Scientist: How does the starting design sit on its target, a BAR domain-containing protein from a Deltaproteobacteria bacterium?

Target: MSERMKMLKEVAICADKFPKKTESLGGIATEAFGNKHKAQIKSLENIANTALKVSDVLDYIKRQTGKSEQDKRWKSKQLGERLLNEIREHLKKDRDTVCKRLNITAEENHLEVYLLLIREFVRQVVIHYEYEISKL

Starting binder: MTEEEREQRRLDELLDEFFRRLKEVKEVLPEGERMRLLFRLADEIDRHTDSDPTPAEYERFYRRLMRELDRIYDEYARR

In silico complex, binder last:
Amino acid sequence: MSERMKMLKEVAICADKFPKKTESLGGIATEAFGNKHKAQIKSLENIANTALKVSDVLDYIKRQTGKSEQDKRWKSKQLGERLLNEIREHLKKDRDTVCKRLNITAEENHLEVYLLLIREFVRQVVIHYEYEISKL
Amino acid sequence: MTEEEREQRRLDELLDEFFRRLKEVKEVLPEGERMRLLFRLADEIDRHTDSDPTPAEYERFYRRLMRELDRIYDEYARR
């Protein structure tokens, strides 16, 4: 099994533990964005899938949160801050766990694992958002 | 189905088409230009949405963006 296949498998194992959080955040996003602001969550997904740096993802969320009025969109139930916290704290810890388990020491491979986890987490949030929106 | 429901479905389909085209354009762009495009488009979308557009204004906006995406795709895909 290739090094990349092992990495993807370990990321998938971590991702199986995301649903409780991603279901909750997806529901918050549905309340925050509704149908009117669907593009904001889809832009987050695009940025997560395109970014080569974690800071690009964090900066997008920070910008969107800073532009939001209190209790609306990215500030609704602290959605933006919750997403930042998941990335900076919990997914970072998940990255370290995966890298330790696979004896990954190169910094570029740490970054790749981190980005894979972020992309999977965001993908799940968007899936739950779209599921909840479809019920409206 | 009400007229409002038909209008909303049309707008949702338009938005889905926009993001599908955006995905295609990203694949022909150099990596540095991908992030610049995404941030610029996000800003344009936010400003337009915040202006509280009518459904017709919303449709014209996204069709304009998709024409721009088509021009970018044609420029880079023919290289």

Colleague: Two binder helices lie against a largely helical surface. The binder's Phe19 rests on the target's Ala39, Lys42 and Ser43, while its Met35, Leu38 and Phe39 surround the target's Ile47. Its Asp43, Asp46, Asp50 and Asp52 pair with target lysines and arginines. All structures and binding outcomes here are computed, not measured.

Scientist: What happens to binding with glutamine in place of the binder's Phe19, asparagine in place of Asp46 and glutamine in place of Asp50?

Colleague: Predicted binding deteriorates sharply, with no reliable pose. Losing an aromatic ring and the charges that pair with the target's Lys67 and Arg73 could both contribute.

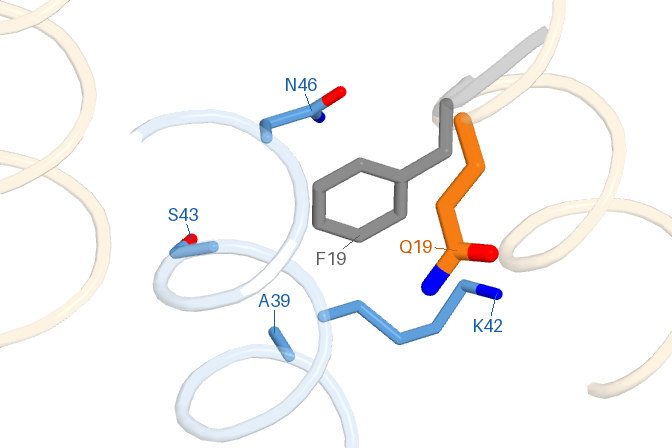
Glutamine (new, orange) in place of Phe19 (old, gray), overlaid on the earlier pose near target Ala39, Lys42 and Ser43 (blue). Only one of the repeated predictions is pictured each time, with dashes for its possible hydrogen bonds; the text goes by what most predictions agree on, which may be fewer bonds.

Scientist: Is weaker binding predicted with serine in place of Ala42 and threonine in place of Asp46?

Colleague: Yes, far weaker binding is predicted. Ser42 hydrogen-bonds to the target's Asp56, but Thr46 loses the aspartate's links to target Gln40, Gln64 and Lys67. Distant contacts vanish too, suggesting a wider disturbance.

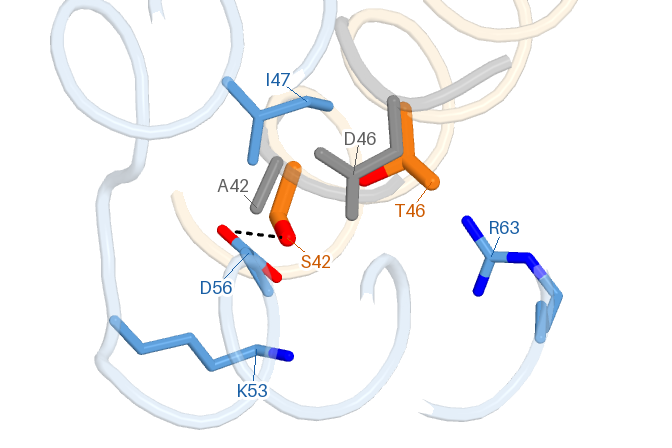
Threonine in place of Asp46 and serine in place of Ala42, with the old binder overlaid on the new pose, near target Ile47, Asp56 and Arg63.

Scientist: Suppose we put histidine in place of Phe19, phenylalanine in place of Leu38 and arginine in place of Asp43. An upgrade?

Colleague: No, a large predicted downgrade, without a trustworthy pose. Asp43 pairs with the target's Arg63 and Lys67, which might repel an arginine.

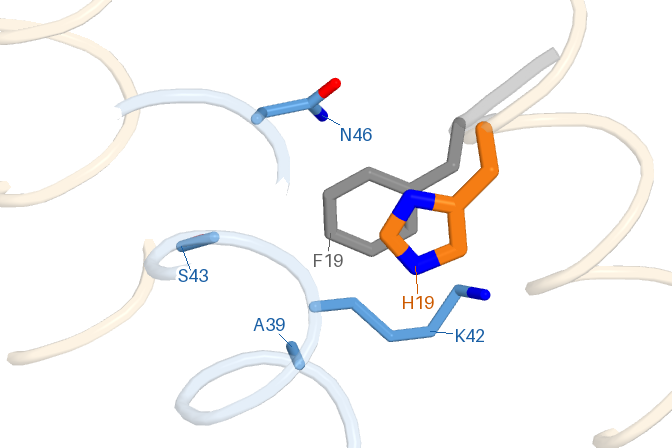
Histidine in place of Phe19, overlaid on the earlier pose near target Ala39, Lys42 and Ser43.

Scientist: Is histidine in place of Phe19, with arginine in place of both Lys26 and Asp43, better, worse or the same?

Colleague: Much worse in the prediction, and again the pose is uncertain. Leu38 is intact here, so suspicion falls on the shared changes: a more polar ring and a reversed charge.

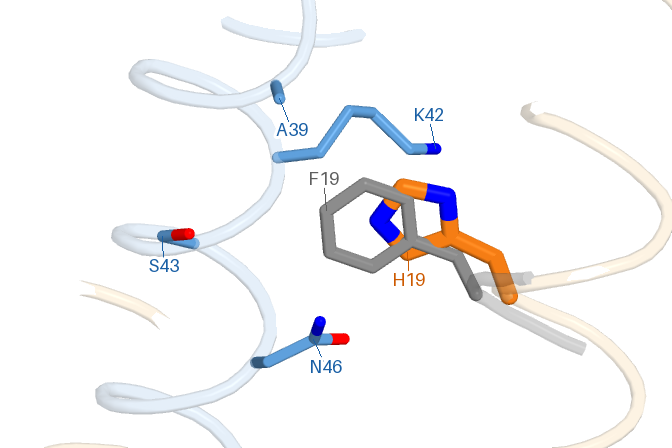
Histidine in place of Phe19, beside target Ala39, Lys42, Ser43 and Asn46.

Scientist: What happens with asparagine in place of Lys23, tyrosine in place of Phe39 and alanine in place of Pro55?

Colleague: Modelled binding deteriorates greatly. Tyr39 hydrogen-bonds to the backbone of target Arg63 but abandons target Ile47 and Tyr60. The binder shifts, and its Phe19 leaves target Ala39 and Lys42. The added hydroxyl may suit this hydrophobic spot poorly.

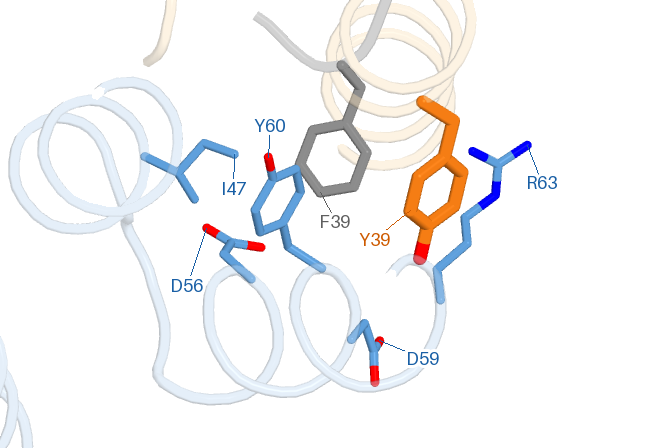
Tyrosine in place of Phe39, near target Ile47, Tyr60 and Arg63.

Scientist: Is the variant with arginine in place of Lys26 and phenylalanine in place of Ile45 expected to bind less well?

Colleague: Yes, weaker binding is expected. Arg26 keeps the hydrogen bonds to target Asn46 and Thr50, and Phe45 makes fuller contact with target Ala39, so the contacts don't explain it.

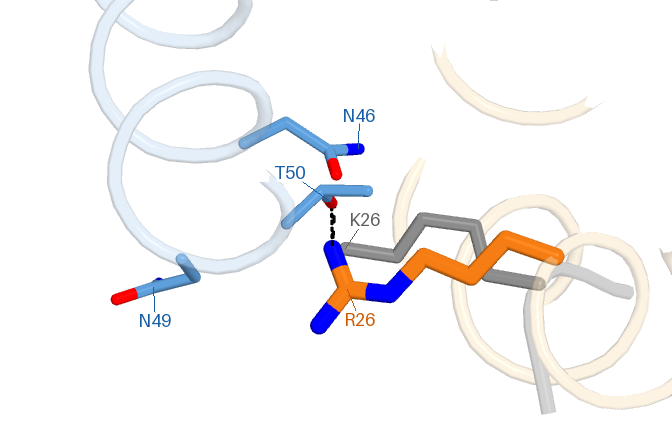
Arginine in place of Lys26, beside target Asn46 and Thr50.

Scientist: Would tryptophan in place of Phe19 and leucine in place of Glu31 be an upgrade?

Colleague: No, a predicted downgrade. Leu31 still touches target Leu52. Trp19 trades target Ser43 for Asn46, and the binder's Leu15 loses target Ala39, perhaps displaced by the larger ring.

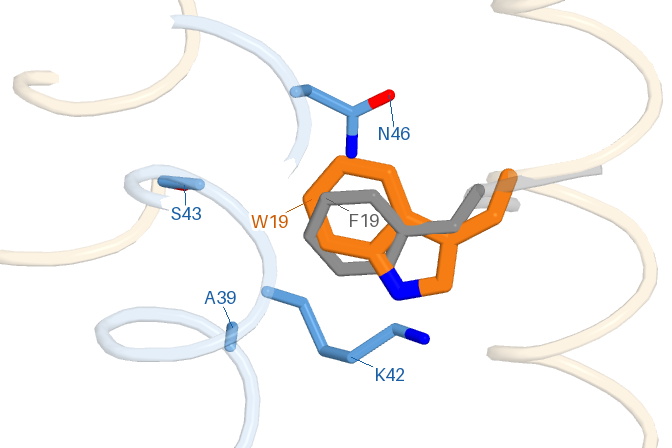
Tryptophan in place of Phe19, near target Ala39, Lys42 and Asn46.

Scientist: How do alanine in place of Leu15, glutamine in place of Asp16 and tyrosine in place of Phe19 compare with the baseline?

Colleague: Worse, in the prediction. Ala15 no longer reaches target Lys38 and Ala39, and Tyr19 exchanges the old ring's partners for target Asn46 alone. Thinner packing along the first helix is a plausible cause.

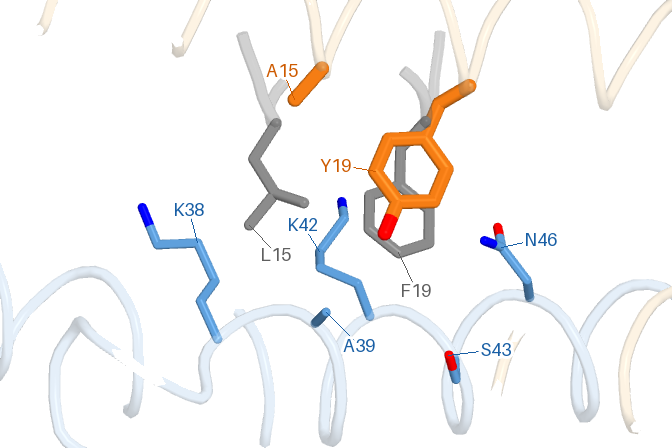
Tyrosine in place of Phe19 and alanine in place of Leu15, near target Lys38, Ala39 and Asn46.

Scientist: What happens with aspartate in place of both Gln8 and Glu31, and asparagine in place of Thr49?

Colleague: Computed binding deteriorates a lot. Asn49 keeps target His37 but loses target Lys36, whose backbone gains a hydrogen bond from the binder's Tyr58. Such small differences hardly explain the drop.

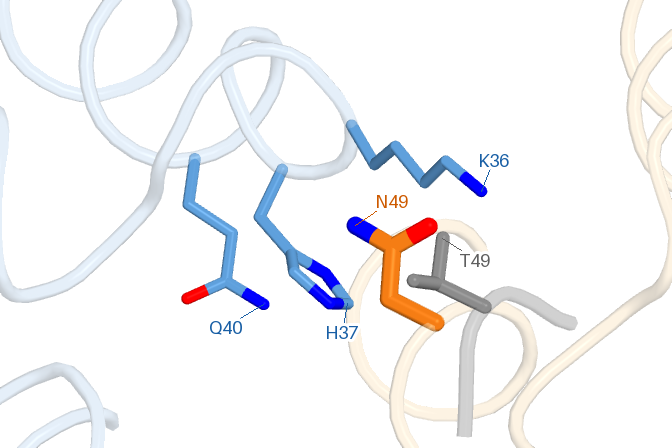
Asparagine in place of Thr49, near target Lys36 and His37.

Scientist: Are leucine in place of Met35 and aspartate in place of Phe39 predicted to weaken binding?

Colleague: Yes, that is the expectation. Both positions lose target Ile47, and Asp39 also loses target Tyr60. It pairs with target Arg63, but the binder's Asp43 gives up that same bridge, so hydrophobic packing seems sacrificed for little.

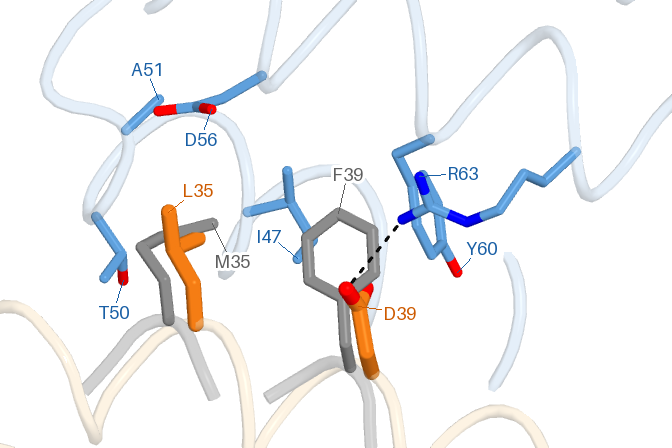
Leucine in place of Met35 and aspartate in place of Phe39, near target Ile47, Tyr60 and Arg63.

Scientist: Suppose we put leucine in place of Lys26 and methionine in place of Tyr62. An upgrade?

Colleague: Yes, a predicted upgrade, and the new baseline. Leu26 gives up hydrogen bonds to target Asn46 and Thr50, and Met62 makes no lasting contact. However, the binder's Phe19 gains target Asn46, and its Asp46 bridges to target Arg73, so the benefit may be indirect.

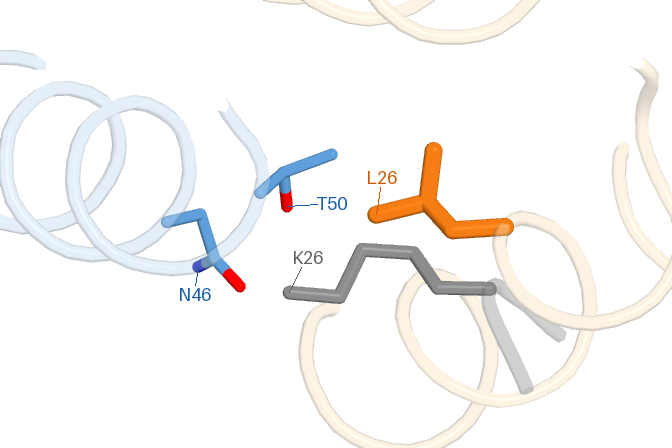
Leucine in place of Lys26, near target Asn46 and Thr50.

Scientist: Is threonine in place of Leu26, with tyrosine in place of Asp46, better, worse or the same?

Colleague: About the same in predicted binding, so the baseline stays. Thr26 loses only a faint contact. Tyr46 forfeits the bridge to target Arg73 but lies against target Gln40 and Lys67, hydrogen-bonding to the latter's backbone, which may compensate.

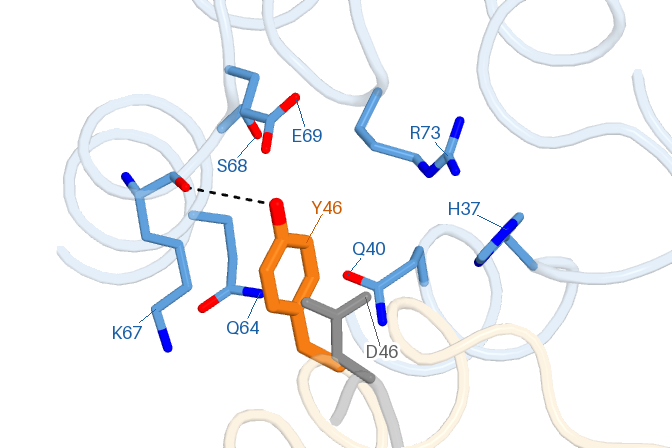
Tyrosine in place of Asp46, near target Gln40, Lys67 and Arg73.

Scientist: What happens with isoleucine in place of Phe19, glutamine in place of Phe39 and glutamate in place of Asp50?

Colleague: Predicted binding deteriorates severely. Glu50 preserves the bridge to target Arg73, but Ile19 retains only target Lys42, and Gln39 merely grazes target Arg63. Losing both broad aromatic faces likely matters most.

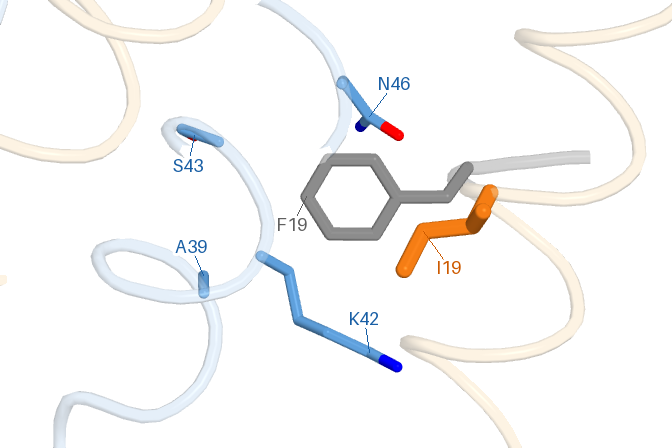
Isoleucine in place of Phe19, near target Ala39, Lys42, Ser43 and Asn46.

Scientist: Is weaker binding expected with serine in place of Arg34 and glutamate in place of Asp43?

Colleague: Yes, weaker binding is predicted. Ser34 scarcely reaches target Thr50. Glu43 keeps the charge yet loses the bridges to target Arg63 and Lys67, suggesting that length matters too.

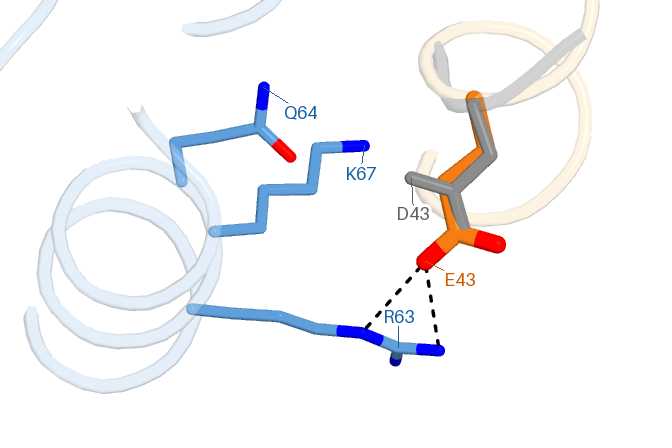
Glutamate in place of Asp43, near target Arg63 and Lys67.

Scientist: Would aspartate in place of Leu11, isoleucine in place of Met35 and alanine in place of Leu38 be an upgrade?

Colleague: Yes, predicted binding improves, and this variant becomes the baseline. Ile35 keeps target Ile47, Thr50 and Asp56, Ala38 makes less contact than leucine, and Asp11 makes no steady contact. The gain has no clear explanation in the contacts.

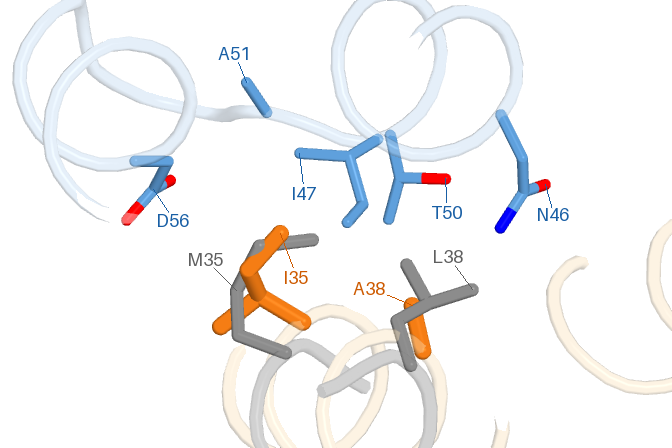
Isoleucine in place of Met35 and alanine in place of Leu38, near target Ile47, Thr50 and Asp56.

Scientist: How do aspartate in place of Leu26 and valine in place of Ile35 compare?

Colleague: Worse, by prediction. Asp26 hydrogen-bonds to target Thr50, but the shorter Val35 loses target Ile47, which may outweigh the contacts gained nearby.

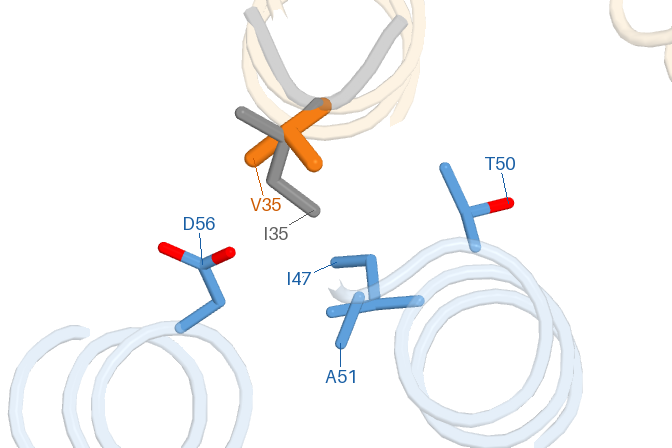
Valine in place of Ile35, near target Ile47, Thr50 and Asp56.

Scientist: Which design comes out best?

Colleague: The one carrying Asp11, Leu26, Ile35, Ala38 and Met62. Its interface is modelled with confidence, and its predicted binding is far better than the start's.

Final binder: MTEEEREQRRDDELLDEFFRRLKEVLEVLPEGERIRLAFRLADEIDRHTDSDPTPAEYERFMRRLMRELDRIYDEYARR

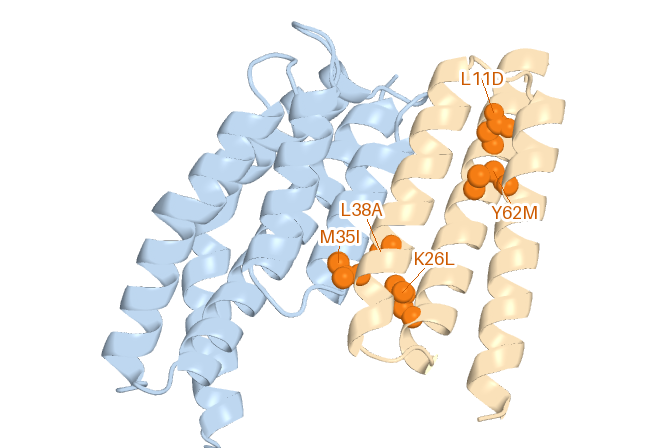
The final complex, with the target pale blue, the binder pale orange and changed side chains as orange spheres.

Scientist: What does this target want from a binder?

Colleague: The changes come in groups, so single-residue lessons are inferences. The predictions favor Leu15 against target Lys38 and Ala39, Phe19 against target Lys42, Ser43 and Asn46, and Ile35 and Phe39 covering target Ile47. They favor Thr49 beside target Lys36 and His37, and acids facing the target's positive charges, particularly the short Asp43 at Arg63 and Lys67, and Asp50 at Arg73. Binder position 46 suits aspartate and appears to tolerate tyrosine, while position 38 can be small and position 26 needs no hydrogen bond. They argue against replacing either interface phenylalanine, lengthening or reversing the charge of Asp43, or giving position 35 a side chain that misses target Ile47.